Mutating a nanobody against shikimate kinase

The target is shikimate kinase from Mobiluncus mulieris.

Target sequence: MMASHLALVSLPGAHLVDLARLLGERSGWPVIEVHEAADLLKADLTQPGIWVLPSNILETPVANRVEEFQVEGGRLIFVSMTWEDSWKAATAGMAPHESGLPWRATYRQLARERMRCLRKLADSEVSGNGTLAEVADRIEAEFGGKPV

Starting nanobody, numbered sequentially along the chain: QVQLVESGGGLVQAGGSLRLSCAVSGRTSSSFVLGWFRQAPGKEREFVAGIGWYDGSPYVADSAKGRFTISRDNAKNSVYLQMDSLKPEDTALYYCAALDIFRSPRGVSADAYDYWGQGTQVTVSS

Computed backbone of the complex, before any changes:
Amino acid sequence: MMASHLALVSLPGAHLVDLARLLGERSGWPVIEVHEAADLLKADLTQPGIWVLPSNILETPVANRVEEFQVEGGRLIFVSMTWEDSWKAATAGMAPHESGLPWRATYRQLARERMRCLRKLADSEVSGNGTLAEVADRIEAEFGGKPV
Amino acid sequence: QVQLVESGGGLVQAGGSLRLSCAVSGRTSSSFVLGWFRQAPGKEREFVAGIGWYDGSPYVADSAKGRFTISRDNAKNSVYLQMDSLKPEDTALYYCAALDIFRSPRGVSADAYDYWGQGTQVTVSS
């Protein structure tokens, strides 16, 4: 693989930091966590490593920076998940009533749209189903081994 | 960032109606929810109604259900709160607020809302 760096993206709750840490342990590459989408505006996109991106990367000017990352040889992987699992993770610390959270239907609609857009932006899609080790194996198969 | 400007507050007799407007400008997101909160003297801010910026799905708090209606006008980048059958208990400072649902789906908690307008006063006389 000639790629110099890798970026992971999903909906909220996909455990991407844990996944990236496992990939980093296997490869020896650093993990680069992007906590706020706006941080990409000033980031050094040429830094090798396993980048973890937030899900709100679809709007300009952040989306343009993600495309620059890809033009520079970075690979963006969409780690897929269900909207239900994302909702469950996002509401894990809340009261047990889903009916007390008025935005569930809105979340479902927007999550489906966001996944559609992330799927179009990403260079590849890997199922997030299963153990972290299984997901890491799928990502490594995309690169024929280590990401860099 | 997004900017929110409320208008339409005023003095009204009990049983009357008002329409509040929230003009939305700046950087918006398809994942925004616009909410109306109100704060009466000596009380905490409470959720009144909210609407998905992109999908227009409305949600109205139980205290306002049947009396208040929330809507949006995409052409004018505005959200409206129609308040009918007003009661003296509705007297409060009304705020427009915005939240990104993917940062927090806690759409009834003021703590979840990152962006706030200045407020518009509604006074309902008996």
């Amino acid at each position: 693989m000639m790629a110099s760096h890798l970026a992971l993206v999903s909906l909220p709750g996909a455990h991407l930091v844990d996944l990236a840490r496992l990939l980093g342990e296997r490869s020896g590459w650093p993990v680069i966590e992007v906590h706020e989408a706006a941080d990409l505006l000033k980031a050094d996109l040429t830094q090798p490593g396993i980048w973890v991106l937030p899900s709100n990367i679809l709007e300009t000017p952040v989306a343009n920076r993600v495309e620059e990352f890809q033009v520079e040889g970075g690979r963006l992987i969409f780690v897929s998940m269900t909207w239900e699992d994302s909702w469950k993770a996002a509401t894990a610390g809340m009261a047990p009533h889903e009916s007390g959270l008025p935005w569930r239907a809105t979340y479902r609609q927007l999550a489906r749209e966001r996944m559609r857009c992330l799927r179009k932006l990403a260079d590849s899609e890997v199922s997030g189903n299963g153990t972290l080790a299984e997901v890491a194996d799928r990502i490594e198969a995309e690169f024929g081994g280590k990401p860099v | 960032q997004v900017q929110l400007v409320e208008s339409g507050g005023g003095l009204v007799q009990a049983g009357g109606s008002l329409r509040l407007s929230c003009a939305v400008s700046g950087r918006t997101s398809s994942s925004f929810v616009l909410g109306w909160f109100r704060q009466a003297p000596g009380k905490e801010r409470e959720f009144v109604a909210g609407i998905g910026w992109y999908d227009g799905s409305p949600y109205v708090a139980d205290s306002a259900k049947g009396r208040f209606t929330i809507s949006r006008d995409n052409a004018k980048n505005s959200v409206y709160l129609q308040m009918d059958s007003l009661k003296p208990e509705d007297t409060a400072l009304y705020y427009c607020a915005a939240l990104d649902i993917f940062r927090s789906p806690r759409g009834v908690s003021a703590d979840a809302y990152d962006y706030w307008g200045q407020g518009t006063q509604v006074t309902v006389s008996s």

Every structure and outcome here is a computed prediction, not a laboratory measurement.

The first candidate combines S29N, G50W, Y59T and R106V. Binder S29 hydrogen-bonds to target E59, while G50 grazes target W103, Y59 rests against P102 and W103, and R106 contacts M94. Judged against the starting design, the set confers greatly diminished predicted binding. No reliable pose emerges, so the cause stays hidden.

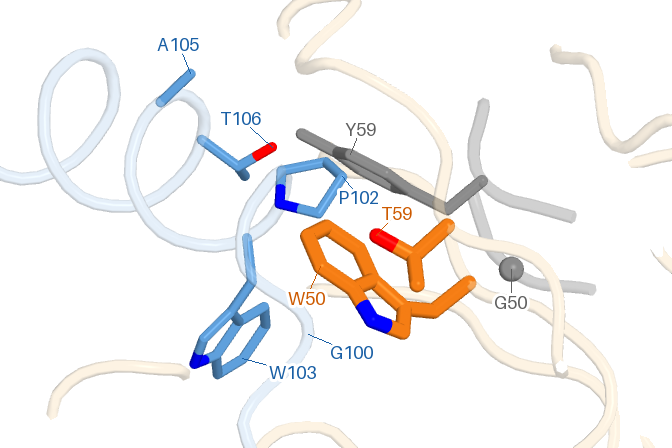
Y59T and G50W near target P102, W103 and T106, with old side chains gray, new ones orange and target residues blue. Dashes in these pictures mark polar contacts in a single prediction; the text follows the consensus of the predictions, so the two can differ.

Next come S29D, Y59F, P105Q and Y113E. Binder P105 lies against target W87, A90 and M94, while Y113 has no stable partner. After these mutations, the binder is expected to show a large loss in affinity. The model cannot place it confidently, and no single change can be blamed.

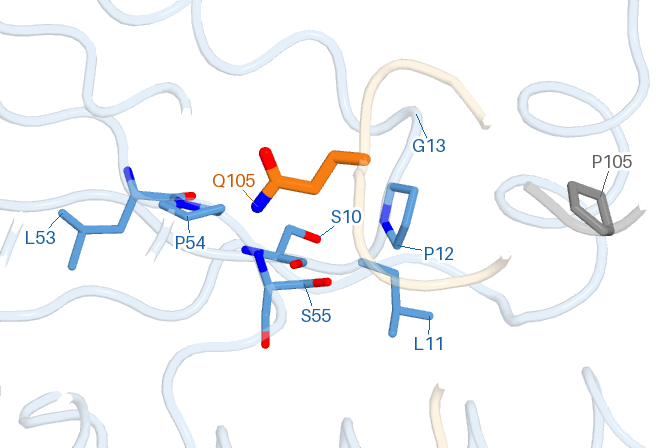
P105Q laid onto the earlier pose, near target L11, P12 and P54.

V33I alters a CDR1 valine that sits against target W103. From what the model says, it likely enhances binding. Isoleucine keeps that contact, and its extra carbon may fit the indole ring more snugly, even though binder S29 loses its hydrogen bond. V33I joins the running best.

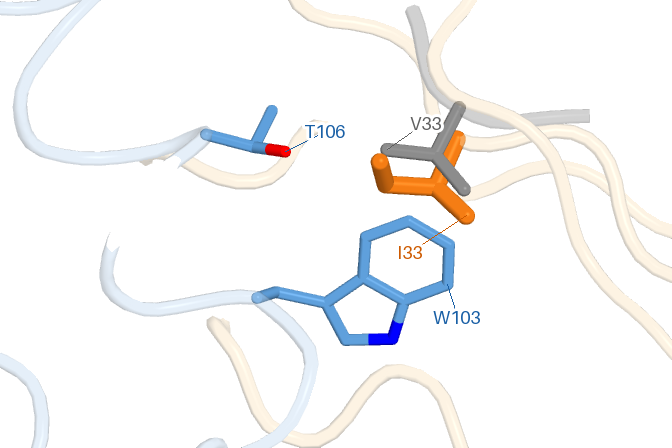
V33I beside target W103 and T106.

Another candidate carries S29E, G50M, Y54R and R106L. Binder S29 and G50 make only glancing contact, while Y54 leans on target L110 and R106 on M94. This variant is dropped, as it is predicted to bind worse. Binder R54 gains a salt bridge to target E113, and M50 and L106 reach target W103. However, the pose moves, breaking binder contacts with target W87, P102 and T106, which may outweigh the gains.

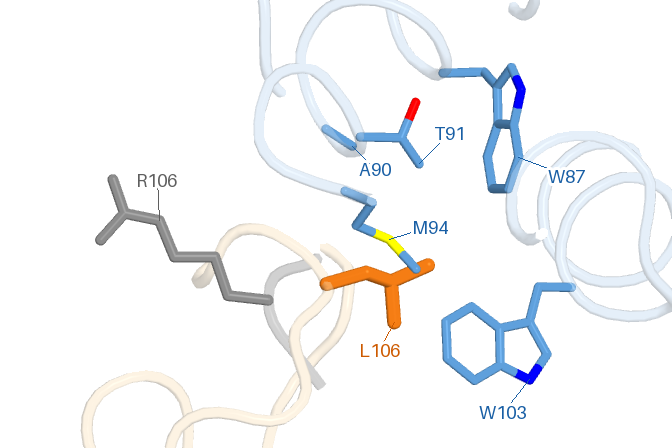
R106L near target A90, M94 and W103, with the old binder laid onto the new pose.

G52L, Y59G, P105A and R106P change a glycine skimming target W103 and residues that cover target P102, W87 and M94. This form is modelled to grip less tightly. In a shifted pose, binder L52 meets target W103 and T106, and P106 meets W87 and Y107. Binder G59 offers little contact and A105 keeps only target A90, so lost nonpolar coverage is a plausible cost.

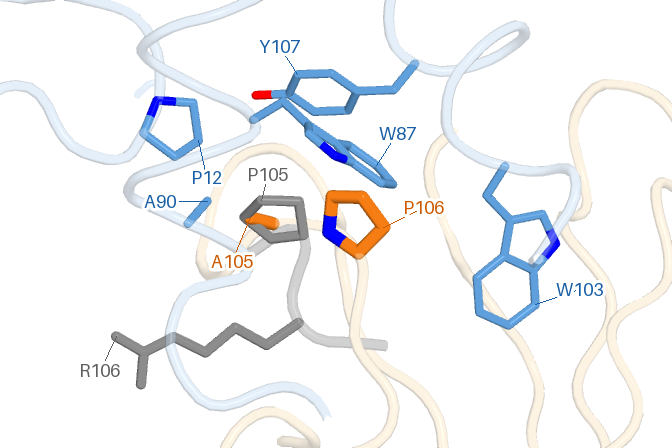
P105A and R106P near target W87, A90 and Y107, with the old binder laid onto the new pose.

P105G changes only the CDR3 proline that nestles against target W87, A90, T91 and M94. Judged against the running best, it confers diminished predicted binding. Glycine holds none of these contacts, and the return of binder S29's hydrogen bond does not compensate. The patch apparently needs a side chain to fill it, and glycine may also loosen the loop.

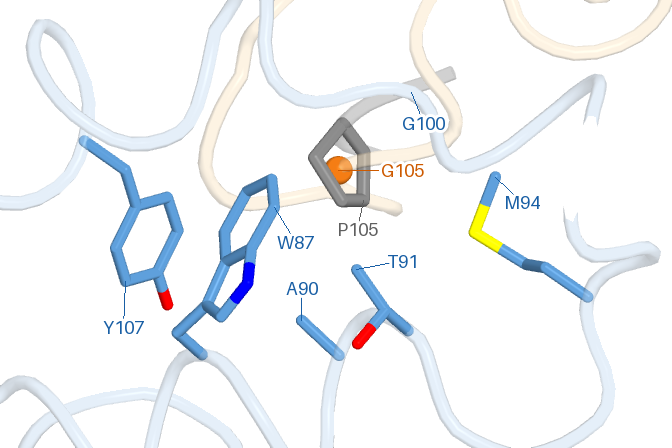
P105G near target W87, A90, T91 and M94.

T28R, G50K, Y54N and I101V arrive together. Binder T28 and G50 brush the target, Y54 contacts target L110, and I101 lies on T106 and Y107. Afterward, the binder is expected to show a steep loss in affinity. The pose shifts, N54 scarcely reaches target L110, and binder contacts with target P102 and M94 are lost. A new salt bridge from binder R27 to target E59 seems a poor exchange for that packing.

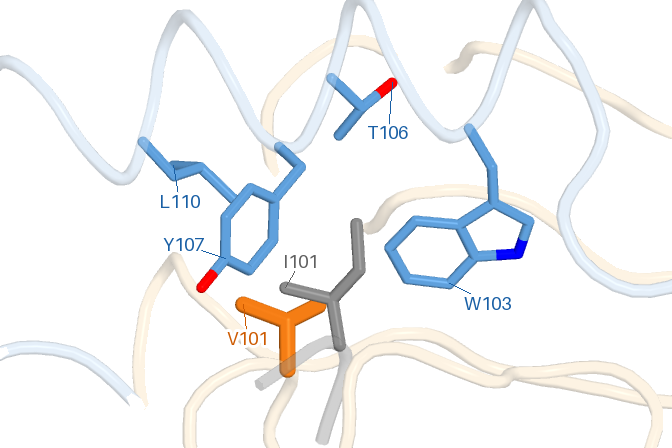
I101V near target W103, T106 and Y107.

Y59H replaces the CDR2 tyrosine lying against target P102 and W103. The model suggests it likely has little effect on binding. Histidine keeps both contacts, so a smaller flat ring appears sufficient. The running best retains tyrosine.

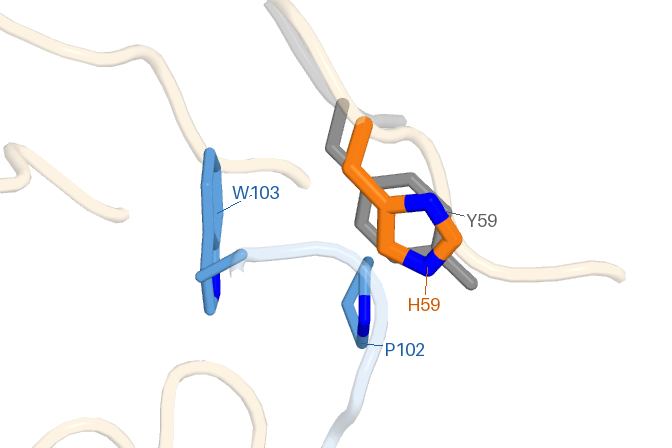
Y59H beside target P102 and W103.

The next candidate has I51P, D55T, F102Y and G107F. Binder I51 and G107 graze target W103, D55 hydrogen-bonds to T106, and F102 sits among P12, Y107, L110, A111 and R114. The variant is discarded, with much worse predicted binding and no dependable pose. Proline could disrupt a binder strand, or the added bulk could clash, but neither idea is tested alone.

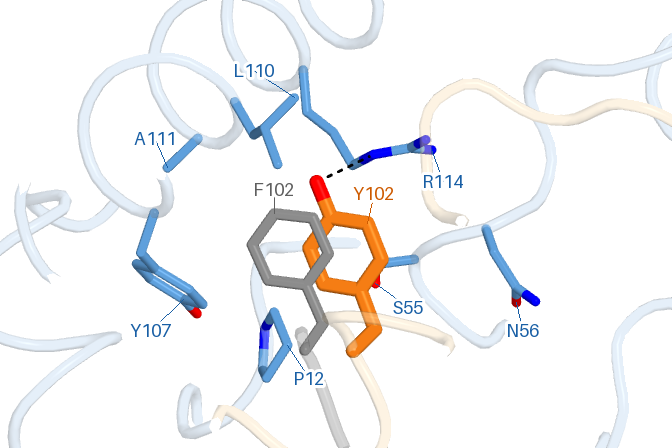
F102Y among target P12, Y107, L110, A111 and R114.

D55Y replaces the aspartate that touches and hydrogen-bonds to target T106. This form is predicted to grip about as tightly as the running best. Tyrosine settles against target Q109 instead, while binder Y54 leaves target L110. The exchange appears even, suggesting that the hydrogen bond is replaceable. The running best keeps D55.

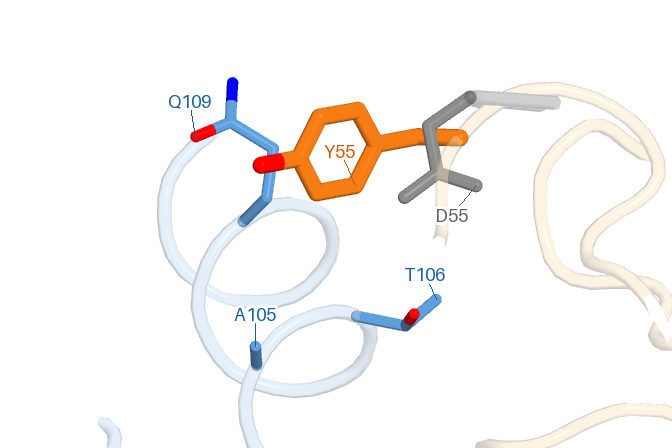
D55Y near target T106 and Q109.

S29D, S30R, I33L and G50E alter two serines on the edge of the interface, near target E59, and two residues beside target W103. Judged against the running best, they confer sharply diminished predicted binding. With no trustworthy pose, contacts cannot explain the result, though burying a glutamate beside tryptophan could be costly.

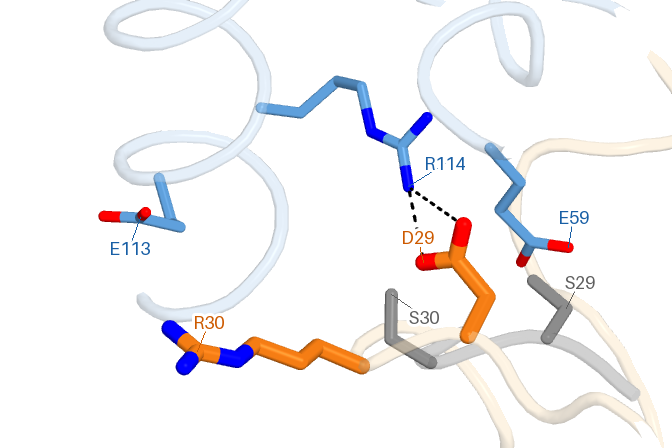
S29D and S30R near target E59, E113 and R114.

F102L changes the CDR3 ring seated among target P12, Y107, L110, A111 and R114. After it, the binder is expected to show roughly equal affinity. Leucine keeps all but P12, while elsewhere the binder gains contacts with target W103 and loses some with T106 and M94. This pocket seems not to require an aromatic ring. F102 stays in the running best.

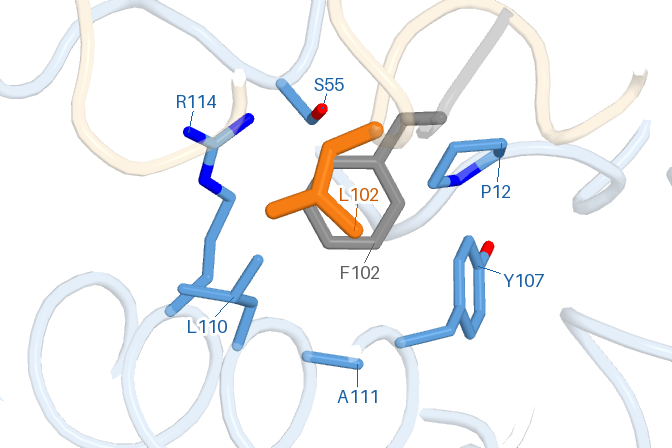
F102L among target P12, Y107, L110, A111 and R114.

F102W puts tryptophan into the same pocket. By the model's account, it likely diminishes binding. The contacts are unchanged and do not explain the loss. Since leucine is tolerated, the larger ring may simply be a strained fit.

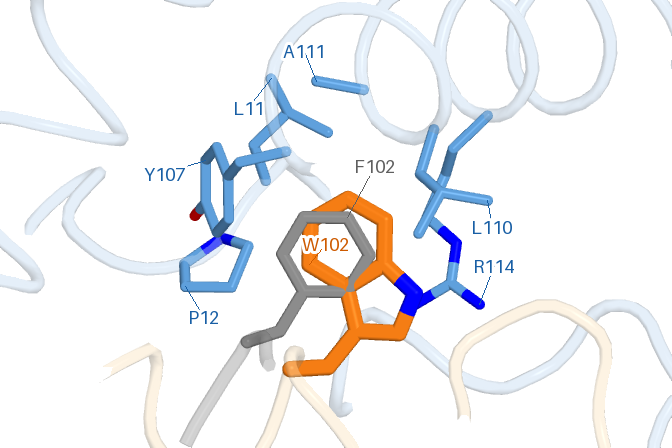
F102W among target P12, Y107, L110, A111 and R114.

G52T adds a side chain where a CDR2 glycine only skims target W103. This variant is a keeper, predicted to bind better. Threonine presses against target W103 and T106. Binder Y54 takes over contact with target T106 from I101, and the backbone of binder S57 hydrogen-bonds to target W103. A small branched residue probably fills a gap, and G52T is carried forward.

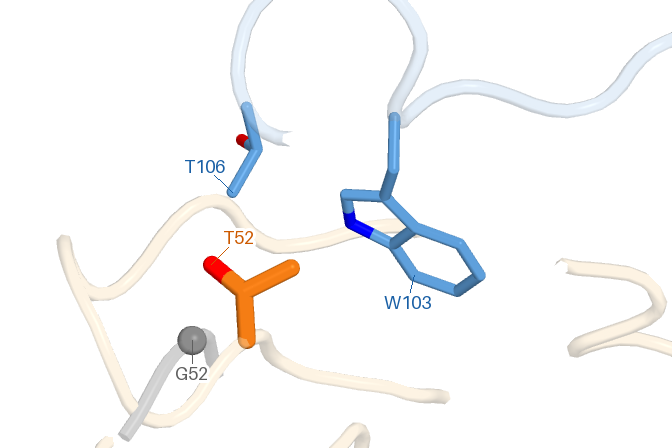
G52T beside target W103 and T106.

T28I, S30L, P58S and P105V follow. Of these binder residues, only P105 is firmly engaged, with target W87, A90 and M94. This form is modelled to grip more tightly, and all four mutations enter the running best. Valine keeps proline's partners and adds target Y107. The other three make little or no contact, and binder S57 loses its hydrogen bond. Fuller packing by V105 is a plausible explanation, but no variant isolates it.

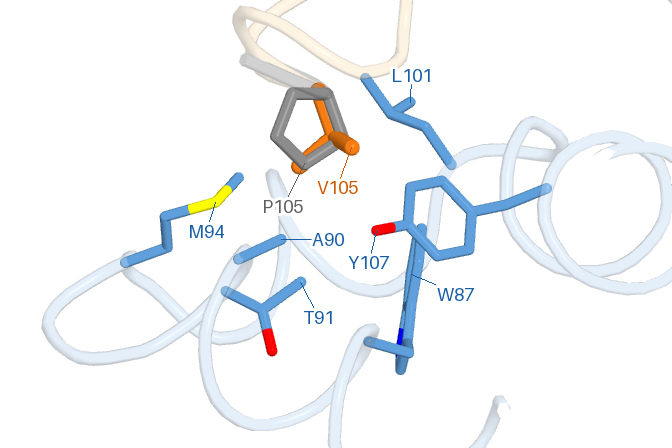
P105V among target W87, A90, M94 and Y107.

Another candidate combines R27K, S31N, Y54L and Y59R. Binder R27 hydrogen-bonds to the backbone of target T60, while S31 grazes target L110 and R114, Y54 spans T106, Q109 and L110, and Y59 covers L101 and P102. Judged against the running best, the set confers far weaker predicted binding. Binder N31 gains a hydrogen bond to target R114, but the pose moves. Binder L54 and D55 lose target T106, and V105 loses target W87, suggesting that both loops sit less well.

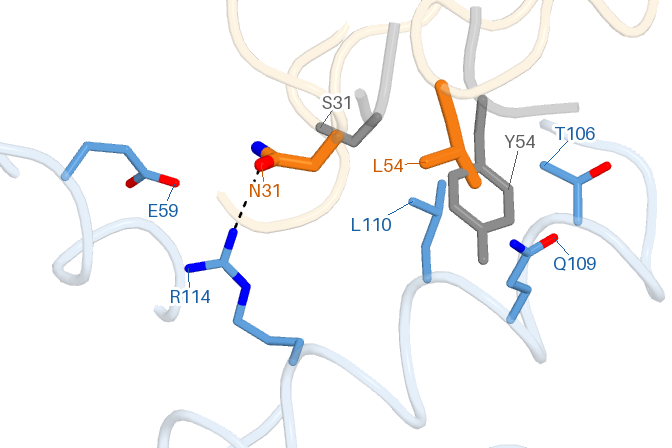
Y54L and S31N near target T106, Q109, L110 and R114.

I51Q, T52N, Y54L and R103Y come next. Binder I51, T52 and Y54 line the target stretch from W103 to L110, and R103 forms a salt bridge with target E36. After these mutations, the binder is expected to show a large drop in affinity. Binder N52 hydrogen-bonds to target T106 but leaves W103, binder L54 and D55 lose target T106, and Y103 finds no lasting partner. Lost packing and lost charge pairing may both contribute.

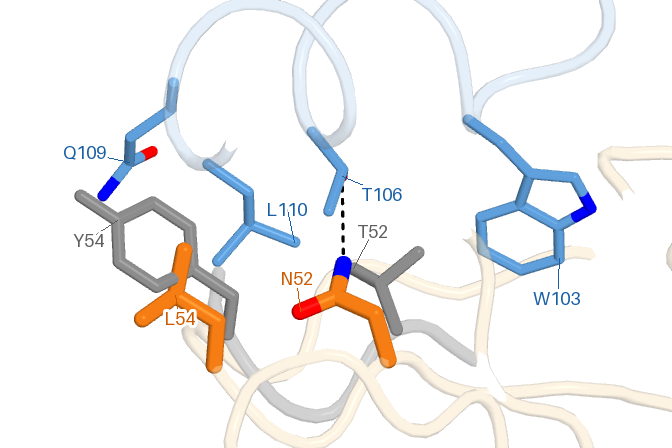
Y54L and T52N near target W103, T106, Q109 and L110.

I101W, F102K, R106K and G107V all lie in CDR3. Binder I101 contacts target W103 and Y107, F102 fills its pocket, R106 touches target M94 and pairs with E98, and G107 brushes W103. From what the model says, the set likely diminishes binding severely. No convincing pose forms. Lysine in a largely nonpolar pocket is one suspect, and crowding is another.

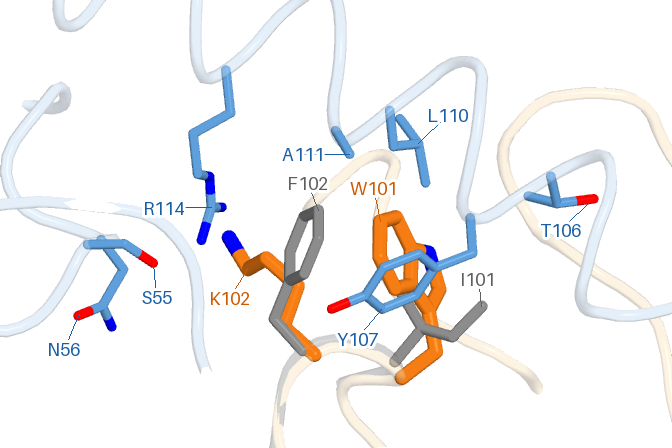
F102K and I101W laid onto the earlier pose, near target Y107, L110 and R114.

The best design overall carries T28I, S30L, V33I, G52T, P58S and P105V. It has a confidently modelled interface and is predicted to bind far better than the start.

Final sequence: QVQLVESGGGLVQAGGSLRLSCAVSGRISLSFILGWFRQAPGKEREFVAGITWYDGSSYVADSAKGRFTISRDNAKNSVYLQMDSLKPEDTALYYCAALDIFRSVRGVSADAYDYWGQGTQVTVSS

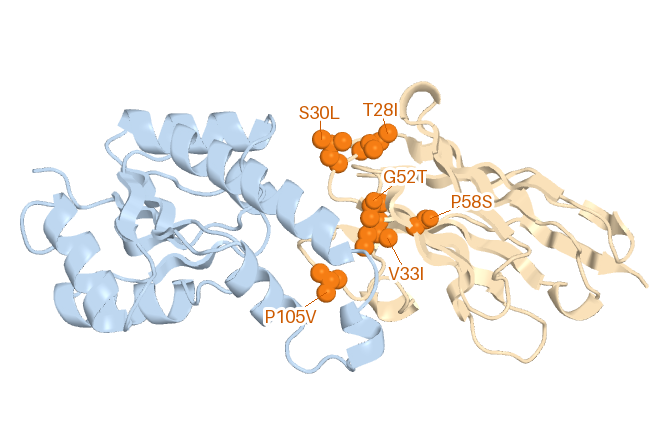
The final complex, with the target pale blue, the binder pale orange and side chains that differ from the start as orange spheres.

The predictions favor close, modestly sized packing around target W103, T106 and Y107. Isoleucine at binder position 33 and threonine at 52 each help on their own, alongside I101. Binder position 102 suits phenylalanine or leucine against target Y107, L110 and A111. Position 105 needs a side chain against target W87, A90 and M94, with valine in the best design. Tyrosine or histidine serves at binder position 59, beside target P102. The best design also keeps Y54 on target L110 and salt bridges from binder R103 and R106 to target E36 and E98, though none is tested alone.

The predictions argue against tryptophan at binder position 102 and glycine at 105. They also disfavor combinations that put bulk or charge at binder position 50, replace Y54, or shift the pose to gain a polar contact at the expense of packing.